The starting design was a 71-residue helical minibinder against an ACR family protein from Gammaproteobacteria.

Target sequence: MPRLLRRLAVLTALLLGSGLAAASDHWVELAGERFQVEIAATEAQRARGLMYRERLEPGHGMLFIHDWFGPQAYWMKNTRIPLDILYFDEQRRLVSQHRDVPPCRTRDCPVYPSGAPARYVLELNAGEAARLGVAEGAELRFGPGIPAAAE

Starting design: MDLSQYLKRLSEAAKNPDGKEEFIAVAKEHYQLLKENGSDESIEFLRNQIRYFLKQSSFGLSVEEVMELIQ

Modelled complex:
């Protein structure tokens, strides 16, 4: 009787340990607050970004990882929700930001440049950067499983 | 939405001594996209980026010459 119960407990633990991909749950921390992020690490993923999204859940964002440290440029073409766009260097320090960037569905979309070399871009719902009070030099901390930037 | 691929391609072409034709081709592709979808400010942004990367090149082109070729 007791040997059968021990075997069932071991099998249950193995199934739980093997079935969970913690890497699917990425987060970043900015100004002491965590944001759940989708990762855009390929050219195709970065080009699409948050296009056509009707909403971005509270406490969520998108982390863009570039394979090149240099001037970056983003726009809001086909983006339906207003965003904050935050640019970070290779040390994950904020180098520039554009707050309350409006949607763009027209033929006249502005470009929102980094103004300095950047490696990472974080897009949040508009208003988050102001609420957090983030300024140049603010540190972006990565949770586990975020892909390394390729060179 | 990320537009930075054009800036990366301009940088790579500018660093290549044989990259002049590629630089002009990338600049033209970016200009056409911005002309059709971007504000007047986005065209001035492109002009400034072309000027920036040309200074890193050996091509002997001015930004005005590139703008004439891609328009």
């Amino acid at each position: 009787m007791p040997r059968l119960l021990r075997r069932l407990a071991v099998l249950t633990a193995l199934l739980l340990g093997s079935g969970l991909a913690a890497a699917s749950d990425h987060w970043v921390e900015l100004a002491g607050e965590r944001f759940q992020v989708e990762i855009a690490a390929t050219e195709a993923q970065r080009a699409r970004g948050l296009m056509y999204r009707e909403r971005l859940e509270p406490g969520h964002g998108m982390l863009f990882i570039h394979d090149w440290f240099g001037p970056q440029a983003y726009w809001m073409k086909n983006t339906r929700i207003p965003l904050d766009i935050l640019y970070f260097d290779e040390q994950r320090r904020l180098v520039s930001q554009h707050r309350d960037v409006p949607p763009c569905r027209t033929r006249d979309c502005p470009v929102y440049p980094s103004g300095a070399p950047a490696r990472y871009v974080l897009e949040l719902n508009a208003g988050e950067a102001a609420r957090l009070g983030v300024a140049e030099g603010a540190e972006l901390r990565f949770g586990p499983g975020i892909p390394a930037a390729a060179e | 939405m990320d537009l930075s691929q054009y800036l990366k391609r301009l940088s790579e072409a500018a660093k290549n001594p044989d990259g002049k034709e590629e630089f002009i081709a990338v600049a033209k592709e970016h200009y056409q996209l911005l002309k059709e979808n971007g504000s007047d400010e986005s065209i001035e942004f492109l002009r400034n980026q072309i000027r920036y990367f040309l200074k890193q090149s050996s091509f002997g082109l001015s930004v005005e010459e590139v703008m004439e070729l891609i328009q």

All structures and binding effects described here were computed, not measured in a laboratory.

The binder's N-terminal residues, Met1 to Ser4, made backbone hydrogen bonds with the target's Trp75, Arg46 and Ala73. Its first helix lay against target Trp68, and its second against target Trp75. The turn after the second helix paired with the target loop from Arg107 to Cys109, while the third helix rested on target Val111 and Pro113.

## Gly38His

Binder Gly38, in the turn, shared a backbone hydrogen bond with target Arg107. For the Gly38His design, predicted affinity fell sharply relative to the start. The histidine only grazed the target, and its neighbours lost their backbone bonds to target Cys109. Glycine can adopt backbone angles that strain other residues, which may be what this turn needed. Gly38 stayed.

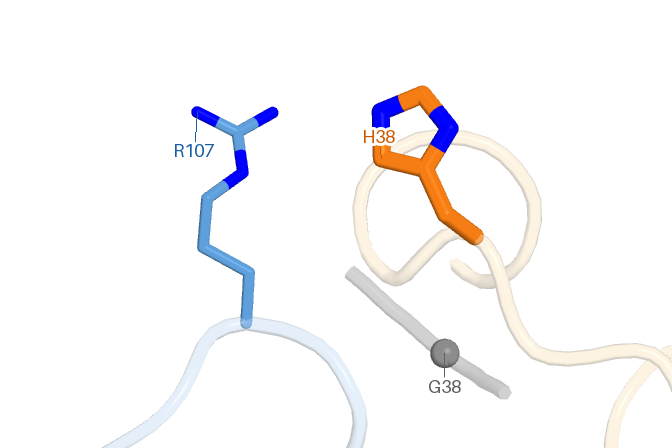
Gly38His near target Arg107, with the old binder laid onto the new pose, the old residue in gray, the new in orange and the target in blue. Throughout, dashed lines are the polar contacts of just the one model drawn; the text follows the consensus of the predictions, so the two can differ.

## Asp2Ser

Binder Asp2 lay against target Arg46 and Tyr74, making a salt bridge and a backbone hydrogen bond with the arginine. Set against the start, the Asp2Ser design was predicted to bind tighter. Serine gave up the salt bridge but kept the other contacts, and the backbones of binder Met1 and Ser39 gained bonds to target Glu123 and Asp108, respectively. A compact fit apparently mattered more than charge. This became the best design so far.

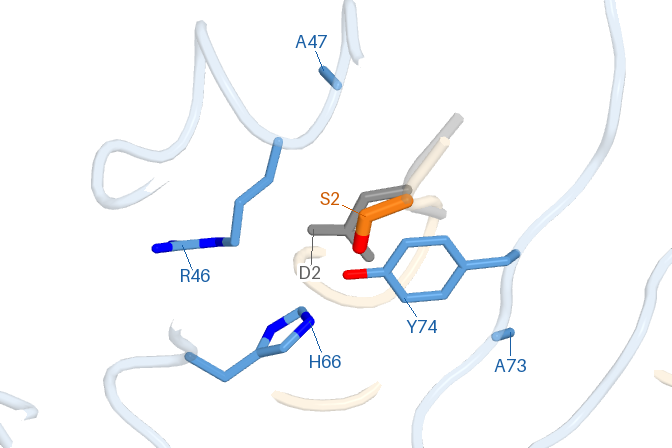
Asp2Ser among target Arg46, His66 and Tyr74.

## Ser2Val

The binder's new Ser2, bonded to the backbone of target Arg46, was next changed to valine. With Ser2Val, the prediction was looser binding than the best design so far. Valine reached target Phe64, but the Arg46 bond disappeared, as did the bond from binder Met1 to target Glu123. Branching close to the main chain probably disturbed the pairing, and serine was retained.

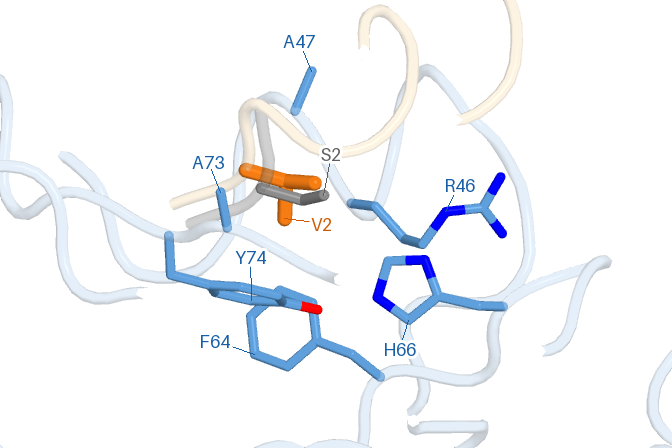
Ser2Val among target Arg46, Phe64 and Tyr74.

## Leu34Phe and Phe53His

Binder Leu34, in the second helix, touched target Trp75, while Phe53, in the third, brushed target Trp68. Introducing Leu34Phe and Phe53His decreased predicted affinity. Phe34 added contact with target Val111 as binder Ser42 lost it, and His53 found no stable partner. The larger ring at position 34 may have crowded the site, though neither mutation was tested alone. Both were dropped.

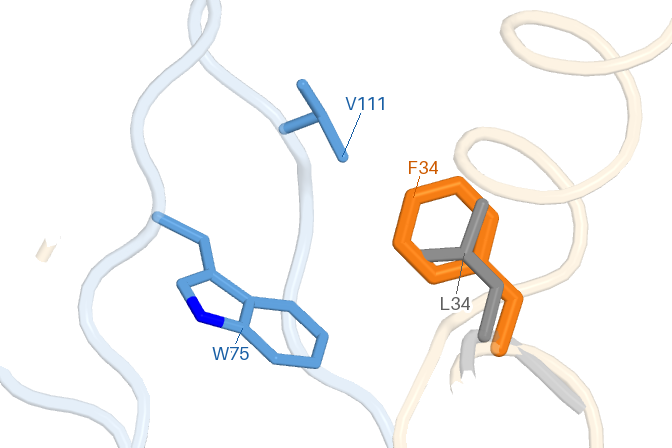
Leu34Phe beside target Trp75 and Val111.

## Ser42Ala and Gln49Lys

In the binder's third helix, Ser42 rested on target Val111 and Gln49 skimmed target Pro71. With Ser42Ala and Gln49Lys, modelled binding improved over the best design so far. Both positions touched the target much as before, while binder Asn37 gained a backbone bond to target Asp108 and some other contacts lapsed. Alanine favors helices and suits a nonpolar neighbour, a plausible explanation, but the credit could not be divided. Both mutations were carried forward.

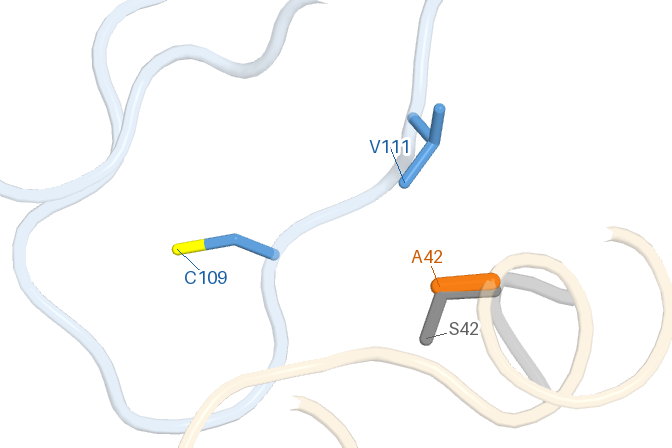
Ser42Ala beside target Cys109 and Val111.

## Met1Gln and Phe45Gln

By now binder Met1 sat among target residues Arg48 to Met51, Met76, Thr79 and Glu123. Binder Phe45, in the third helix, covered target Ala73, Val111 and Pro113. Against the best design so far, the design with Met1Gln and Phe45Gln was computed to bind tighter.

Gln1 kept the backbone bond to target Trp75 and hydrogen-bonded to target Thr79, Glu123 and the Leu50 backbone. Gln45 bonded to the backbone of target Val111 and still touched Pro113. The amides probably satisfied polar groups that nonpolar side chains could only cover, although either mutation might have driven the gain. Both were kept.

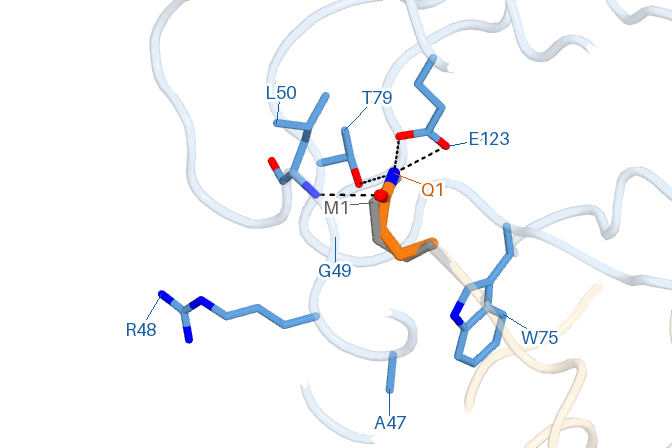
Met1Gln among target Leu50, Trp75, Thr79 and Glu123.

## Gly38Pro and Phe53Leu

Binder Gly38 now only skirted the target's Arg107 loop, and binder Phe53 lightly met target Trp68 and Pro71. When Gly38Pro and Phe53Leu went in, much looser binding was predicted. Proline pressed against target Arg107, but binder Asn37 lost its contact with target Trp75 and its backbone bond to Cys109. Leu53 made no lasting contact. The rigid proline likely distorted the turn, and the pair was discarded.

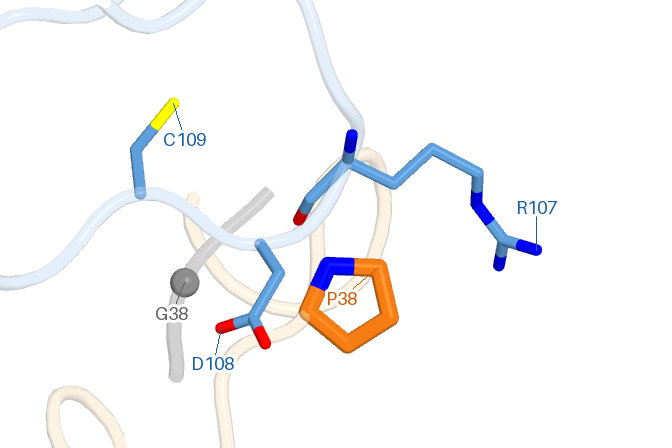
Gly38Pro beside target Arg107, Asp108 and Cys109.

## Ser11Asp and Phe53Leu

Binder Ser11, in the first helix, lay on target Trp68, which binder Phe53 also grazed. Introducing Ser11Asp and Phe53Leu lowered the computed affinity. Asp11 still touched the tryptophan, Leu53 had no steady partner, and binder Leu7 lost target Pro71. A negative charge may have been unwelcome against that ring and near target Asp67, but Phe53Leu could also have contributed. Neither was kept.

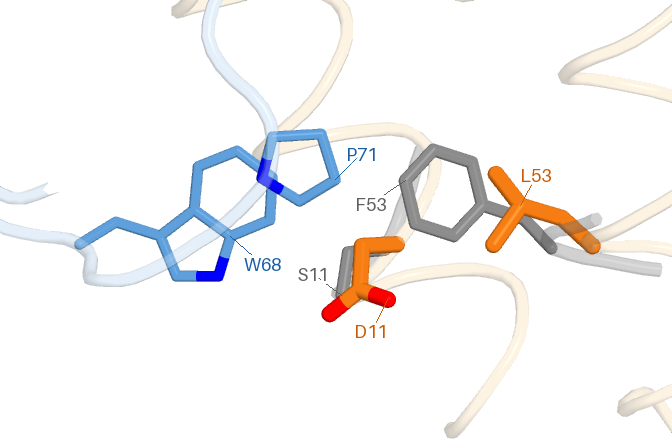
Ser11Asp and Phe53Leu with target Trp68 and Pro71.

## Lys8Phe and Gly38Ala

Lys8, in the binder's first helix, formed a salt bridge with target Asp67 and touched Trp68, while binder Gly38 bordered the Arg107 loop. With Lys8Phe and Gly38Ala, predicted binding deteriorated. Phe8 kept the tryptophan contact but could not form the salt bridge. Ala38 made only glancing contacts, and binder Ser39 came away from target Asp108. Either loss could explain the result, and both mutations were dropped.

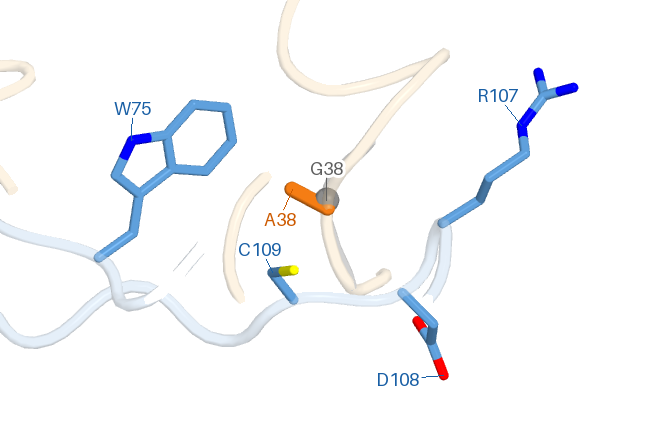
Gly38Ala near target Trp75, Arg107, Asp108 and Cys109.

## Gly38Ala and Gln45Phe

Gly38Ala in the turn was next paired with Gln45Phe, replacing the binder glutamine that bonded to the backbone of target Val111. For this design, expected affinity fell relative to the best design so far. Phe45 recovered its original nonpolar contacts at the cost of that bond, binder Leu3 lost target Val111, and Ala38 again added little. This was consistent with a useful hydrogen bond at position 45, though the alanine might have been responsible. Neither mutation was adopted.

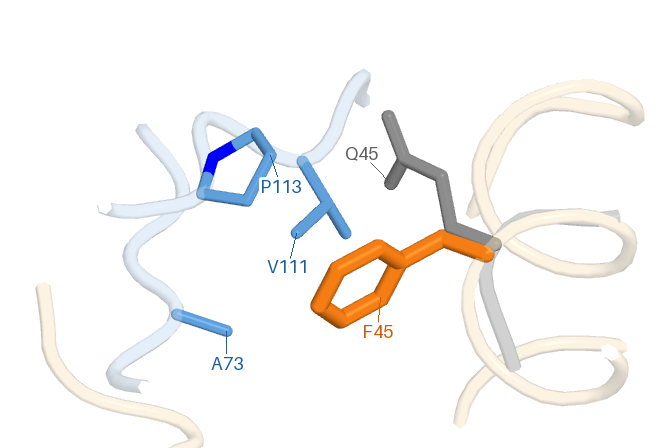
Gln45Phe beside target Ala73, Val111 and Pro113.

## Asn37Met and Lys49Gln

Binder Asn37, ending the second helix, touched target Trp75 and hydrogen-bonded to Lys77 and the backbones of Asp108 and Cys109. Binder Lys49 merely brushed target Pro71. Compared with the best design so far, the design with Asn37Met and Lys49Gln was predicted to bind far more weakly.

Met37 lay against target Cys109 and Pro110 with none of those bonds, and binder Ser39, Ala42 and Gln45 also lost contacts. Since Gln49 remained peripheral, removing the asparagine was the likelier cause. The pair was discarded.

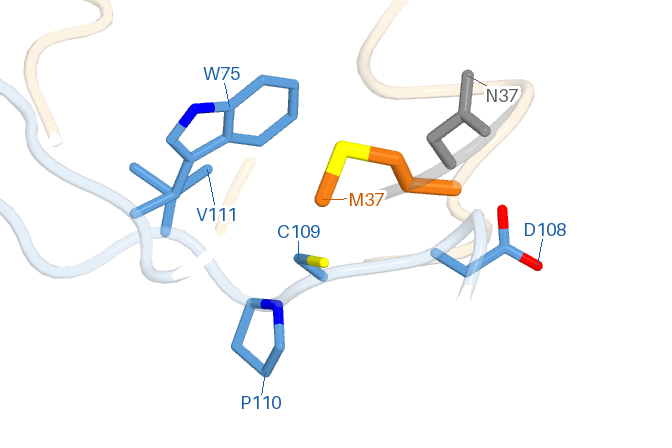
Asn37Met near target Trp75, Cys109 and Pro110, with the old binder laid onto the new pose.

## Leu3Val

Binder Leu3 paired with the backbone of target Ala73 and nestled against Ala73, Trp75 and Val111. With Leu3Val, modelled binding stayed about the same. The shorter valine no longer reached Val111, and binder Leu7 lost target Gln72. The backbone bond and tryptophan contact survived, suggesting that these mattered more. With no clear gain, leucine stayed.

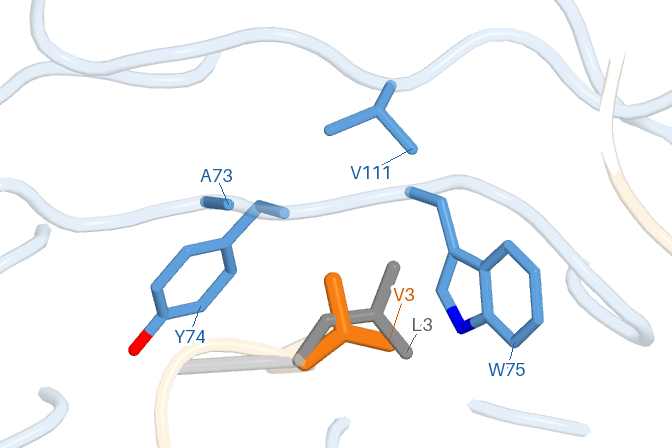
Leu3Val among target Ala73, Tyr74, Trp75 and Val111.

## Ser2Lys and Gln45Ile

Binder Ser2 and Gln45 hydrogen-bonded to the target backbone at Arg46 and Val111, respectively. Introducing Ser2Lys and Gln45Ile greatly decreased predicted affinity. Lys2 only skimmed target Ala47, binder Gln1 lost part of its hold, and Ile45 kept its packing without the bond. The third helix gained contacts with target Pro71, evidently too little to compensate. The long lysine, sharing the charge of target Arg46, may have unseated the N-terminus, though its effect was not isolated. Both were dropped.

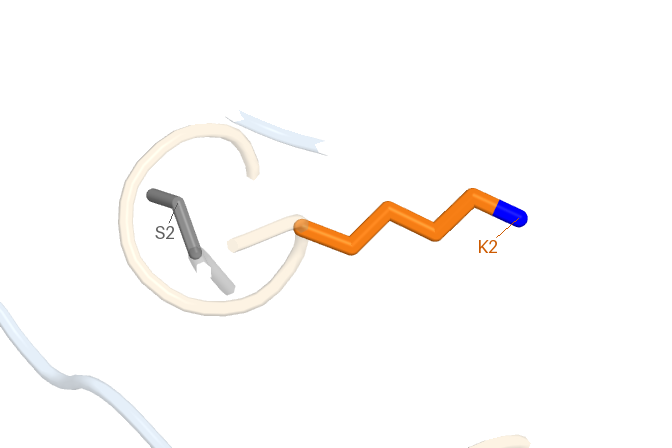
Ser2Lys, with the old binder laid onto the new pose and no target residue near enough to draw.

## Gly38Tyr and Lys49Trp

Binder Gly38 and Lys49 made only faint contact with the target's Arg107 loop and Pro71, respectively. With Gly38Tyr and Lys49Trp, computed binding deteriorated severely. Both rings found target surfaces, Tyr38 on Arg107 and Trp49 on Ala73 and Val111, but binder Asn37 and Ser39 lost their backbone bonds to target Cys109. The same losses had accompanied Gly38His, pointing to the turn as the probable cause. Neither mutation was kept.

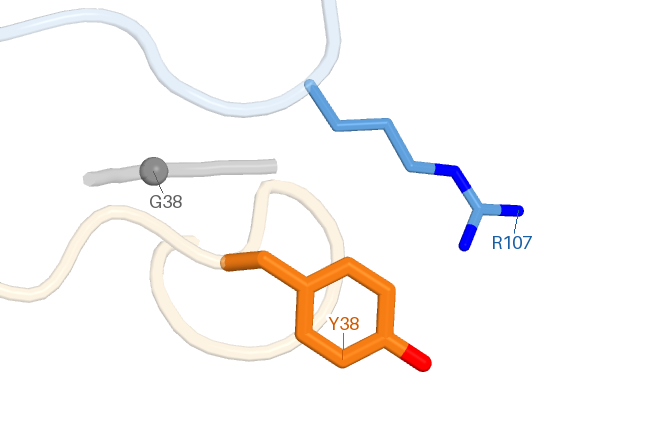
Gly38Tyr beside target Arg107, with the old binder laid onto the new pose.

## Ser2Tyr

Binder Ser2 fitted against target Arg46 and Tyr74. For the Ser2Tyr design, predicted affinity fell far below that of the best design so far. Tyrosine kept those contacts and added target His66, but binder Ser4 lost its hydrogen bonds to target Gln72 and Ala73. The bulky ring seemed to fit at a neighbour's expense, and Ser2 remained.

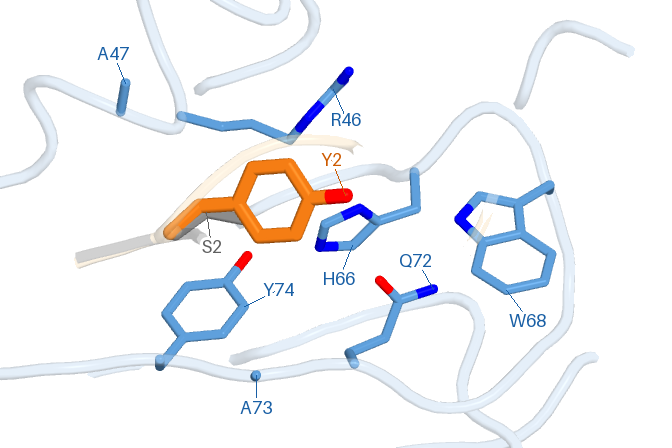
Ser2Tyr among target Arg46, His66, Gln72 and Tyr74.

## Leu3Val and Ser4Gln

Leu3Val, beside target Trp75, returned together with Ser4Gln. Ser4, at the start of the binder's first helix, hydrogen-bonded to target Gln72 and the Ala73 backbone. Against the best design so far, this design was expected to bind much more weakly. Val3 kept its backbone pairing, but Gln4 lost the serine's bonds and only grazed target Glu43. Because Leu3Val alone had been roughly neutral, Ser4Gln was the likely cause, perhaps because glutamine was too long for the site. The pair was discarded.

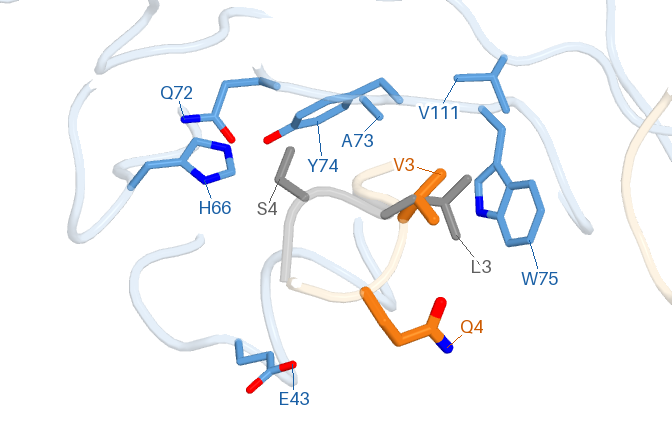
Leu3Val and Ser4Gln with target Glu43, Gln72, Ala73 and Trp75.

## The final design

The best design overall carried Met1Gln, Asp2Ser, Ser42Ala, Phe45Gln and Gln49Lys. It was predicted to bind far better than the start, with a confidently modelled interface.

Final design: QSLSQYLKRLSEAAKNPDGKEEFIAVAKEHYQLLKENGSDEAIEQLRNKIRYFLKQSSFGLSVEEVMELIQ

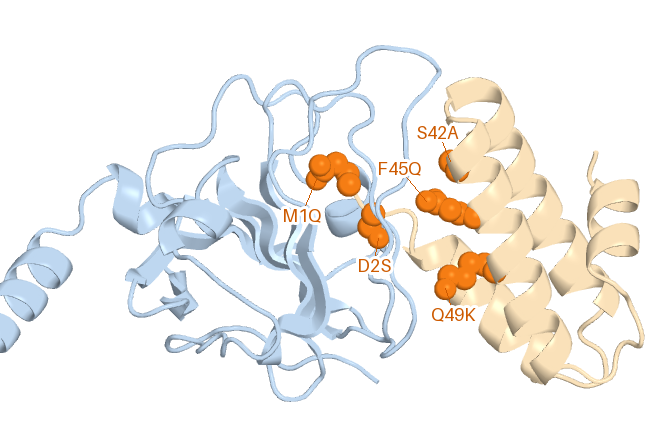
The final complex, with the target in pale blue, the binder in pale orange and side chains that differ from the start as orange spheres.

The predictions favored a binder that preserved backbone pairing at both its N-terminus and its turn. At the N-terminus, that meant a hydrogen-bonding glutamine at position 1, small serines at 2 and 4, and an aliphatic leucine or valine at 3. At the turn, they favored Asn37 for its polar bonds and Gly38 for its flexibility, as every design replacing that glycine fared worse.

Along the helices, the favored design had a positive Lys8 beside target Asp67, a neutral Ser11 on target Trp68, and a small Ala42 and polar Gln45 at target Val111. These preferences, like those at positions 1 and 37, rested on paired mutations and were less certain. Above all, the predictions argued against bulky side chains at binder positions 2, 4 and 38, where new surface contact came at the expense of existing hydrogen bonds.